# Substitutions in an antibody Fv against cytochrome b-c1 complex subunit 6

A helical surface crowded with histidines poses a mixed chemical problem: each imidazole can donate or accept a hydrogen bond, yet also offers a flat face for packing. The site on cytochrome b-c1 complex subunit 6 from Rhabditida intersperses such rings with acidic and hydrophobic side chains. All structures and binding outcomes here come from prediction rather than measurement.

Target sequence: MSSHKEEPLEADVDQLTQYRERCADHVTEFKSILDECNDRVNSRSNTEETCHQEMADYVHHLDHCAMPKAFASLK

Starting Fv: VH: EVQLVQSGAEVKKPGSSVKVSCKASGYTLSYMFMHWVRQAPGQSLEWIGYIYPAFDATDYNQKFKNRATLTVDNPTNTAYMELSSLRSEDTAFYYCVNTAGWPYYWGQGTLVTVSS VL: DIQLTQSPSTLSASVGDRVTITCRASESLYLFGENYLTWFQQKPGKAPKLLMYAASNLASGVPSRFSGSGSGTEFTLTISSLQPDDFATYYCQQDLTLAWSFGQGTKVEVK

Binder residues carry HC (heavy chain) or LC (light chain), and unprefixed residues belong to the target. Numbering is sequential along each chain. Each step is compared with the parent, the best design up to that point.

## Step 1: HC Tyr50Ile + LC Phe32Tyr

In predicted binding, HC Tyr50Ile + LC Phe32Tyr is a step backward from the parent. HC Tyr50 in CDR-H2 hydrogen-bonds to Gln53 and packs against Ala56, whereas the shorter, nonpolar isoleucine makes no lasting contact. In CDR-L1, LC Tyr32 keeps the phenylalanine's contacts with His26, Val27 and Phe30 but loses His61, and the pose shifts. Either substitution may be responsible, and neither is kept.

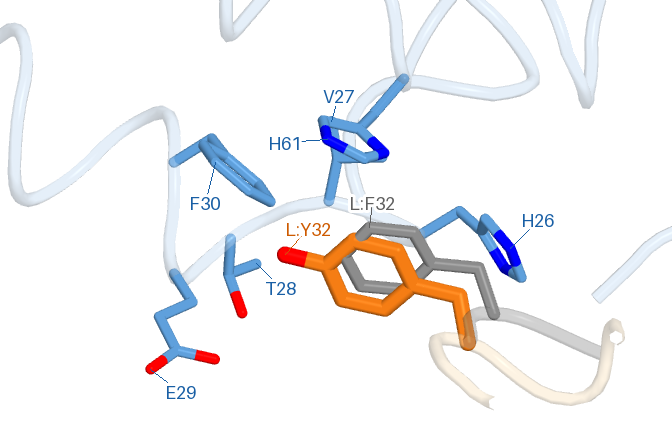
LC Phe32Tyr is shown with the old side chain in gray, the new one in orange, and target residues including His26, Phe30 and His61 in blue. Only one of the repeated predictions is pictured each time, with dashes for its possible hydrogen bonds; a bond that most other predictions lack is treated as absent in the text.

## Step 2: HC Phe55Asn

The prediction for HC Phe55Asn is a gain of affinity. The CDR-H2 phenylalanine packs against Met55 and Val59 while its backbone hydrogen-bonds to His52. Asparagine gives up that packing, keeps the backbone bond, lies against His52 and bonds to the histidine's backbone through its own amide. This reciprocal pairing probably anchors the loop better than the hydrophobic contact does. The variant becomes the parent.

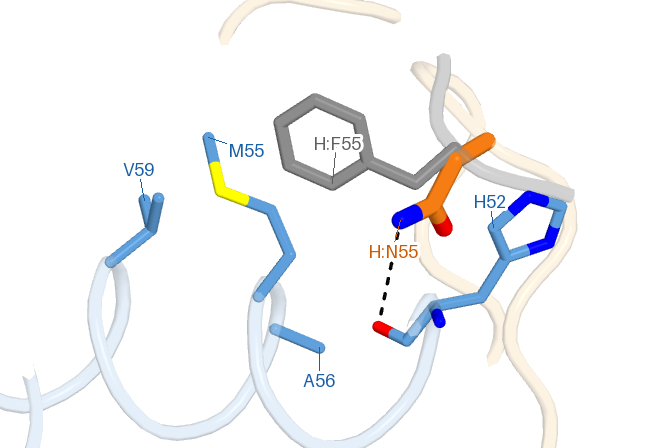
HC Phe55Asn is shown with His52, Met55, Ala56 and Val59.

## Step 3: HC Tyr27His

Binding of the HC Tyr27His variant is computed to be essentially unchanged. The CDR-H1 tyrosine packs against Leu9, outside the main site, and the smaller histidine has no persistent partner. That peripheral contact appears to contribute little, and the parent stands.

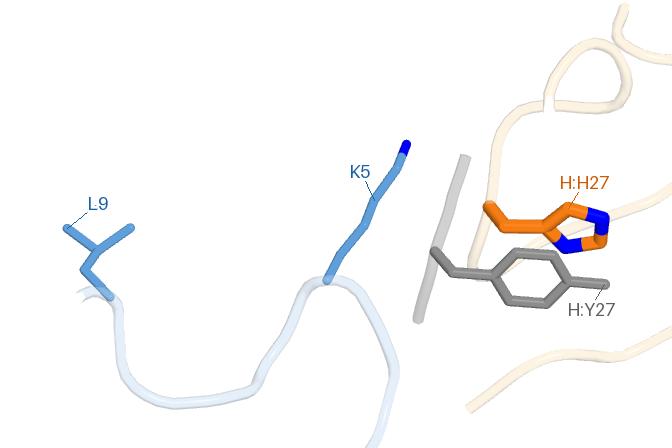
HC Tyr27His is shown with Lys5 and Leu9.

## Step 4: HC Tyr27Phe

HC Tyr27Phe seems not to matter for predicted binding. Removing only the hydroxyl also ends the Leu9 contact, and LC Leu96 loses its backbone bond to His61. Both replacements suggest that HC position 27 is tolerant, but the tyrosine stays.

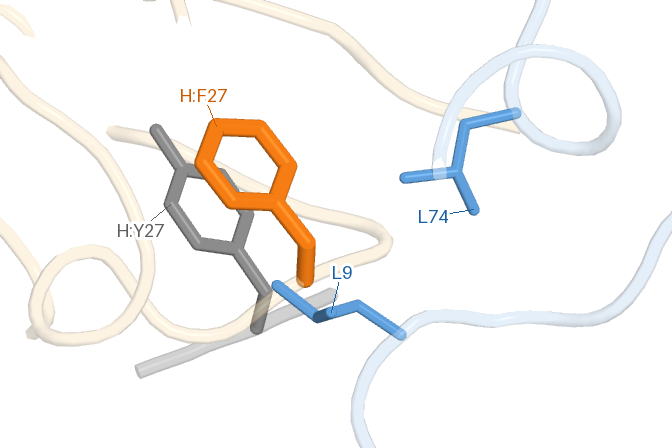
HC Tyr27Phe is shown with Leu9 and Leu74.

## Step 5: HC Phe33Trp + HC Tyr52Gln

The binder with HC Phe33Trp + HC Tyr52Gln is predicted to underperform the parent by a wide margin. HC Phe33 in CDR-H1 and HC Tyr52 in CDR-H2 together cover Ala56 and Val59, with the former also reaching His60. The variant has no reliable pose, so its contacts cannot be read. The larger indole may crowd this patch, or glutamine may cover it poorly. Both are discarded.

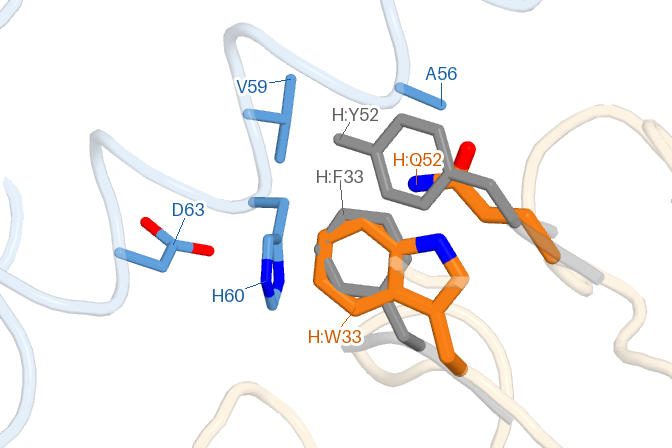
HC Phe33Trp + HC Tyr52Gln is shown with Ala56, Val59, His60 and Asp63.

## Step 6: HC Tyr52Gly + HC Thr58Ser + HC Asp59Tyr

Once HC Tyr52Gly + HC Thr58Ser + HC Asp59Tyr is in the sequence, expected affinity is much lower. None of the new residues engages the target steadily. The ring over Ala56 and Val59 is gone, as are the HC Thr58 backbone bond to Gln53 and the slight touch from HC Asp59. HC Asn55 also releases His52, suggesting that its pairing depends on the surrounding loop. The parent is retained.

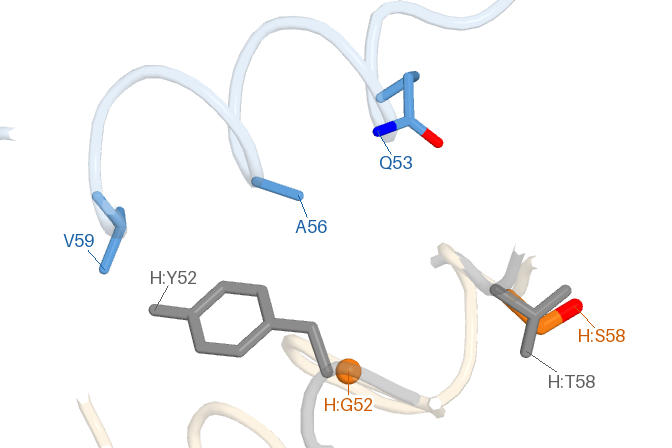
HC Tyr52Gly + HC Thr58Ser is shown with Gln53, Ala56 and Val59.

## Step 7: HC Tyr52Ile + HC Asn55Gln + HC Ala100Trp

In modelled binding, HC Tyr52Ile + HC Asn55Gln + HC Ala100Trp is a long step backward. Isoleucine retains Ala56 but not Val59. Glutamine, one methylene longer than asparagine, merely brushes His52 and Met55, so an amide alone seems insufficient. In CDR-H3, tryptophan keeps the alanine's contact with Met67 but loses Asp63. The pose shifts, the effects cannot be separated, and the set is dropped.

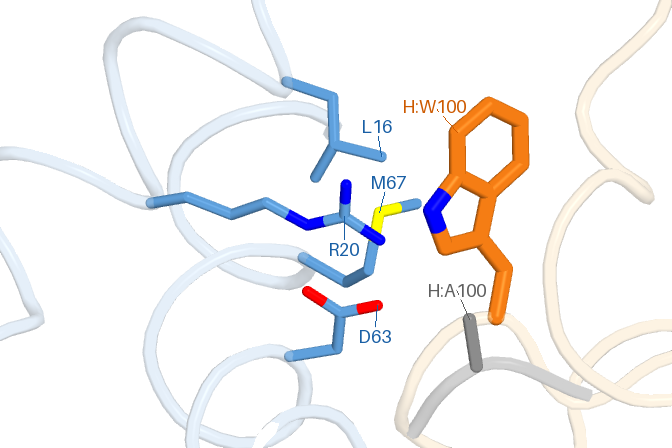
HC Ala100Trp is shown with Leu16, Arg20, Asp63 and Met67.

## Step 8: HC Thr58Lys

The prediction for HC Thr58Lys is no appreciable change in affinity. The threonine's backbone bond to Gln53 gives way to a glancing contact. That bond appears dispensable, and the added charge finds no partner. The parent is unchanged.

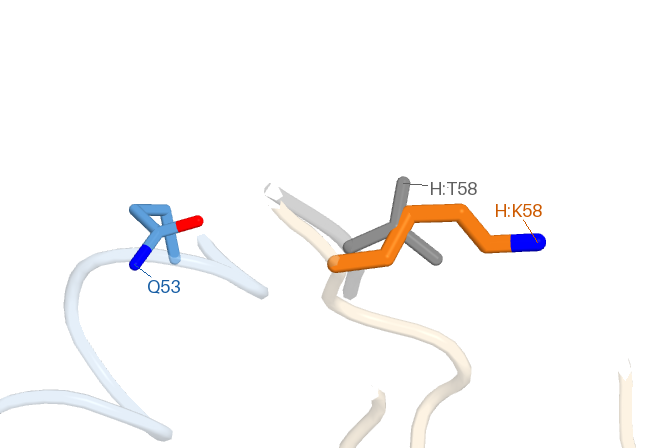
HC Thr58Lys is shown with Gln53.

## Step 9: HC Gly101Ser + LC Phe32Asn

Binding of the HC Gly101Ser + LC Phe32Asn variant is computed to be improved. In CDR-H3, serine packs against His64, which glycine only grazes. LC Asn32 exchanges aromatic packing on His26, Val27, Phe30 and His61 for hydrogen bonds to Glu29 and the His26 backbone. Meanwhile, LC Leu31 takes up Phe30 and the framework residue LC Tyr53 meets Pro68. The benefit could come from either substitution, and both enter the parent.

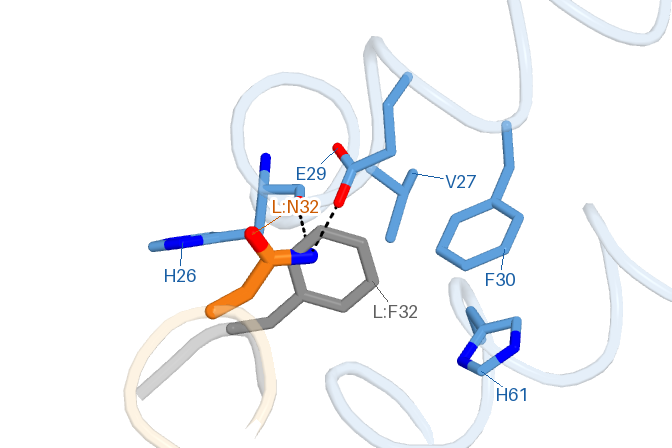
LC Phe32Asn is shown with His26, Val27, Glu29, Phe30 and His61.

## Step 10: HC Asn55Arg + LC Asp95Phe

HC Asn55Arg + LC Asp95Phe seems to hurt predicted binding severely. The HC Asn55 pairing with His52 disappears, along with the CDR-L3 aspartate's hydrogen bonds to His60 and His64. The Fv adopts a different pose, with the arginine skimming Pro68 and Ala72 and the phenylalanine backbone bonding to Arg20. Replacing compact polar residues with bulky ones plausibly removes anchors from both chains. Neither is kept.

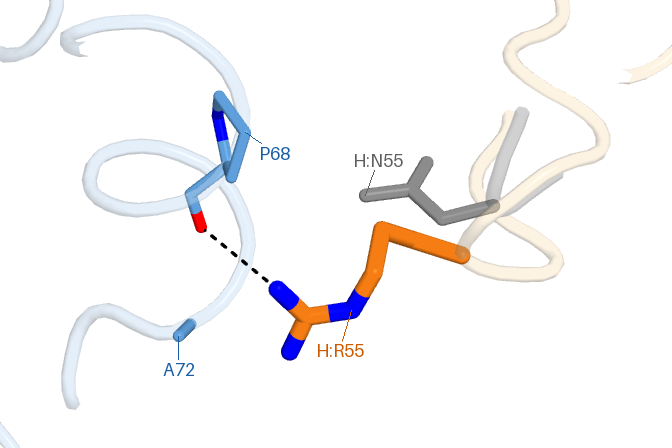
HC Asn55Arg is shown with Pro68 and Ala72, the old binder being superposed on the new pose.

## Step 11: HC Asn55Phe + LC Leu96Lys

The binder with HC Asn55Phe + LC Leu96Lys is predicted to underperform the parent. Phenylalanine packs on Met55, Ala56 and Val59 but cannot make the side-chain bond to the His52 backbone. In CDR-L3, lysine preserves the leucine's backbone bond to His61. The loss agrees with step 2, although lysine may also contribute. The parent stands.

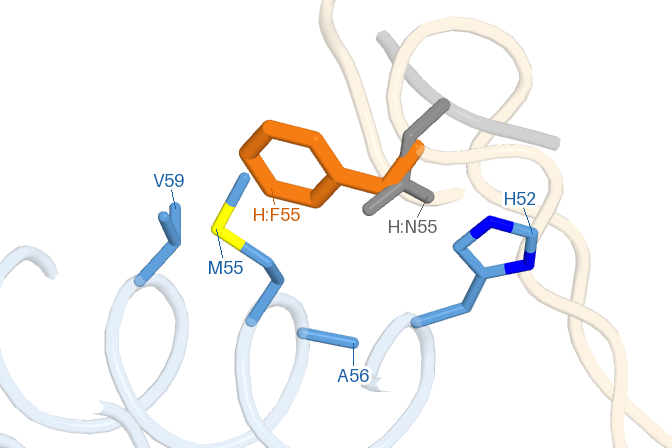
HC Asn55Phe is shown with His52, Met55, Ala56 and Val59.

## Step 12: HC Asp59Gln + LC Asn32Leu

With HC Asp59Gln + LC Asn32Leu in the sequence, expected affinity is about the same. HC position 59 stays at the fringe of Gln53. LC Leu32 loses the amide's hydrogen bonds but bonds to His26 through its backbone and packs on His26, Phe30 and His61. Packing can apparently compensate for polar contacts here, given a side chain of similar shape. Neither substitution is adopted.

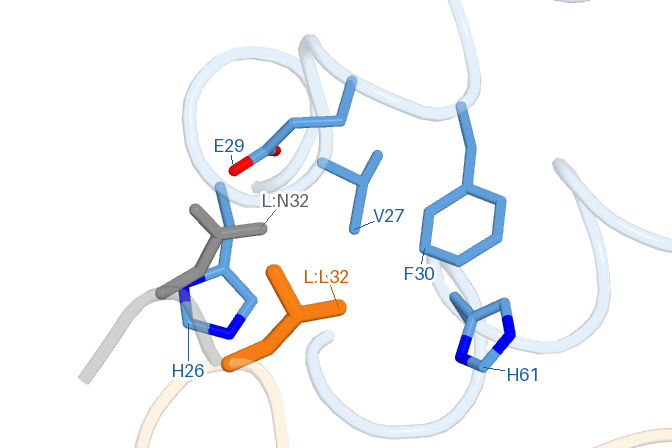
LC Asn32Leu is shown with His26, Val27, Glu29, Phe30 and His61.

## Step 13: HC Ala57Val + HC Trp102Phe + LC Asn35Lys

In predicted binding, HC Ala57Val + HC Trp102Phe + LC Asn35Lys is an improvement over the parent. Valine extends the CDR-H2 alanine's packing from His52 to Gln53. In CDR-H3, phenylalanine covers Pro68 and Phe71 as tryptophan does. The CDR-L1 lysine just reaches His64, where asparagine has no stable contact, and neighboring LC Glu34 gains packing on Cys65. A closer overall fit is plausible, though no single substitution can be credited. All are carried forward.

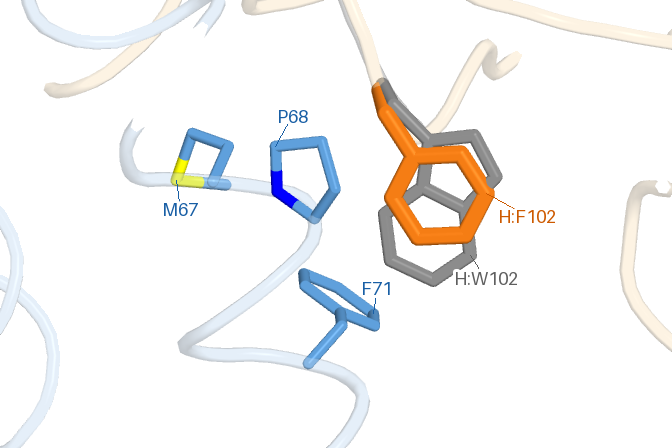
HC Trp102Phe is shown with Met67, Pro68 and Phe71.

## Step 14: HC Tyr105Phe + LC Asn32Thr + LC Leu98Phe

The prediction for HC Tyr105Phe + LC Asn32Thr + LC Leu98Phe is a large loss of affinity. HC Phe105 in CDR-H3 packs more fully on Phe71, and LC Phe98 in CDR-L3 adds Asp57 to the leucine's contacts with Ala56 and His60. However, LC Thr32 scarcely reaches His26 and loses Glu29. The bonds from LC Glu34 to His64 and LC Leu96 to His61 also vanish. The extra packing apparently cannot offset these losses, and the set is discarded.

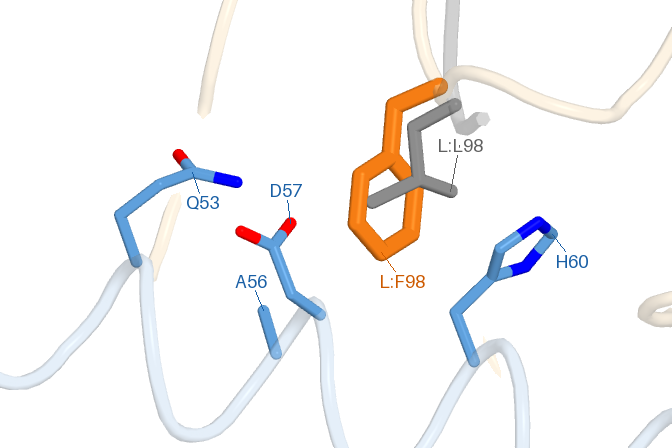
LC Leu98Phe is shown with Gln53, Ala56, Asp57 and His60.

## Step 15: HC Val57Asn + LC Glu34Thr

Binding of the HC Val57Asn + LC Glu34Thr variant is computed to be strongly impaired. Asparagine keeps the valine's contacts, adds Ala56 and hydrogen-bonds to Gln53. LC Glu34, however, bridges His26 and His64 by hydrogen bonds and packs on Cys65, while the short, neutral threonine only rests against His64. LC Asn32 also loses its bond to the His26 backbone. Removal of the carboxylate is the likelier cause, though it is not tested alone. The parent is retained.

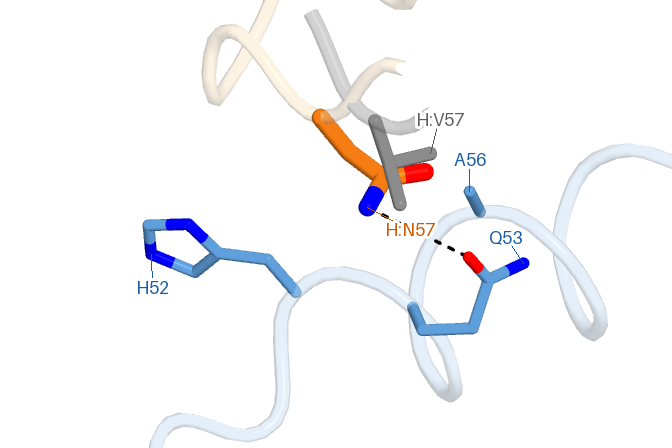
HC Val57Asn is shown with His52, Gln53 and Ala56.

## Step 16: HC Asn55Thr + LC Tyr36Leu

HC Asn55Thr + LC Tyr36Leu seems highly damaging to predicted binding. Threonine packs on Met55 and abandons His52. In CDR-L1, tyrosine hydrogen-bonds to His61 and packs against both His61 and His64, whereas leucine retains only His64. Each chain thus loses bonding to a histidine, which may explain the shifted pose. Neither substitution is kept.

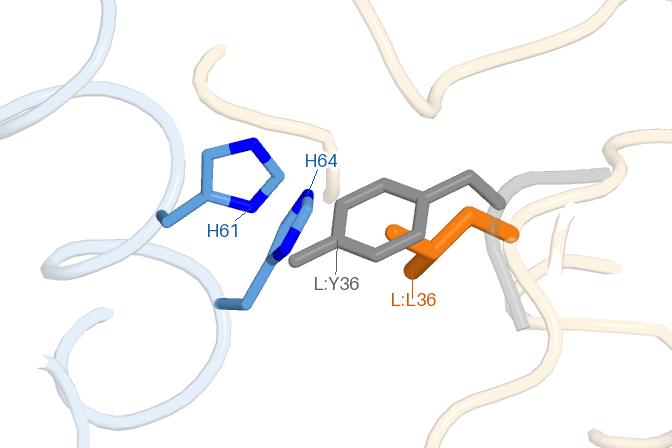
LC Tyr36Leu is shown with His61 and His64, the old binder being superposed on the new pose.

## Step 17: HC Asn55Phe + HC Phe102Trp + LC Lys35Asn

The binder with HC Asn55Phe + HC Phe102Trp + LC Lys35Asn is predicted to fall far short of the parent. All three restore starting residues. HC Phe55 packs on His52 and Met55 without the amide's bond, HC Trp102 adds Met67, and LC Asn35 grazes His64 much as lysine does. Elsewhere, HC Phe33 loses Val59, HC Tyr52 loses Ala56 and HC Ala100 loses Met67. The direction agrees with step 2, but the size of the loss cannot be assigned to one reversion. The parent stands.

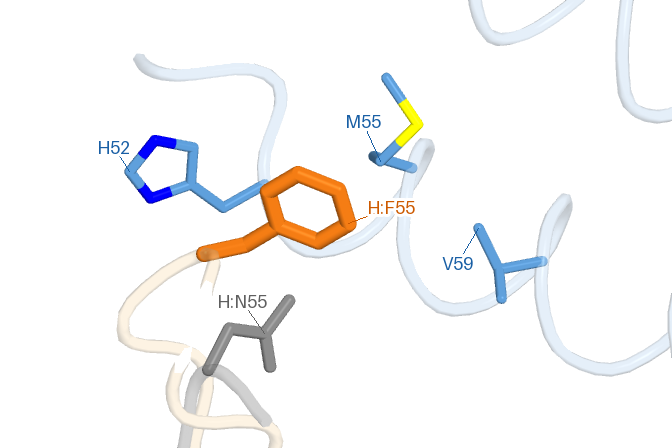
HC Asn55Phe is shown with His52, Met55 and Val59.

## Step 18: HC Pro103Ser + LC Tyr53Gly + LC Ser60Met

Once HC Pro103Ser + LC Tyr53Gly + LC Ser60Met is in the sequence, expected affinity is lower. The CDR-H3 proline's packing on Phe71 and the framework tyrosine's packing on Pro68 are lost, as is the CDR-L2 serine's marginal contact with Lys75. No replacement holds a contact, and the pose shifts. Smaller, more flexible residues probably leave this hydrophobic patch poorly covered. The set is dropped.

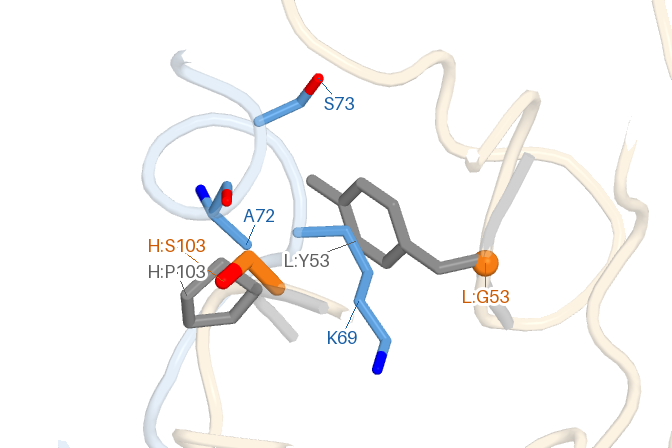
HC Pro103Ser + LC Tyr53Gly is shown with Lys69, Ala72 and Ser73, the old binder being superposed on the new pose.

## Final design and preferences of the site

The best design is that of step 13, which has a confidently modelled interface and is predicted to bind far better than the starting Fv. It carries HC Phe55Asn + HC Ala57Val + HC Gly101Ser + HC Trp102Phe + LC Phe32Asn + LC Asn35Lys.

Final Fv: VH: EVQLVQSGAEVKKPGSSVKVSCKASGYTLSYMFMHWVRQAPGQSLEWIGYIYPANDVTDYNQKFKNRATLTVDNPTNTAYMELSSLRSEDTAFYYCVNTASFPYYWGQGTLVTVSS VL: DIQLTQSPSTLSASVGDRVTITCRASESLYLNGEKYLTWFQQKPGKAPKLLMYAASNLASGVPSRFSGSGSGTEFTLTISSLQPDDFATYYCQQDLTLAWSFGQGTKVEVK

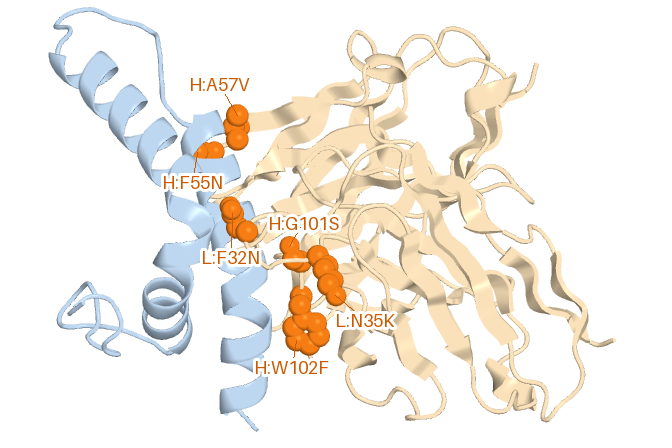
The final complex is shown with the target in pale blue, the binder in pale orange and the side chains that differ from the start as orange spheres.

The predictions favor well-placed hydrogen bonds around the histidines. The clearest case is HC Asn55 at His52, the only gain traced to a single substitution. Evidence from combined changes supports keeping the LC Glu34 carboxylate between His26 and His64, LC Tyr36 at His61, LC Asp95 at His60 and HC Tyr50 at Gln53. LC position 32 accepts asparagine or leucine beside His26.

On the nonpolar patches, the predictions favor rings: HC Phe33 and HC Tyr52 over the Ala56 and Val59 region, and HC Phe102, HC Pro103 and LC Tyr53 over Pro68 and Phe71. Compact residues at HC positions 57, 100 and 101 fill in between, while HC positions 27, 58 and 59 appear tolerant.

They disfavor replacing HC Asn55, removing the ring at HC position 52, and trading the light chain's histidine bonds for bulk. At this site, added packing repeatedly fails to rescue predicted binding once those polar contacts are lost.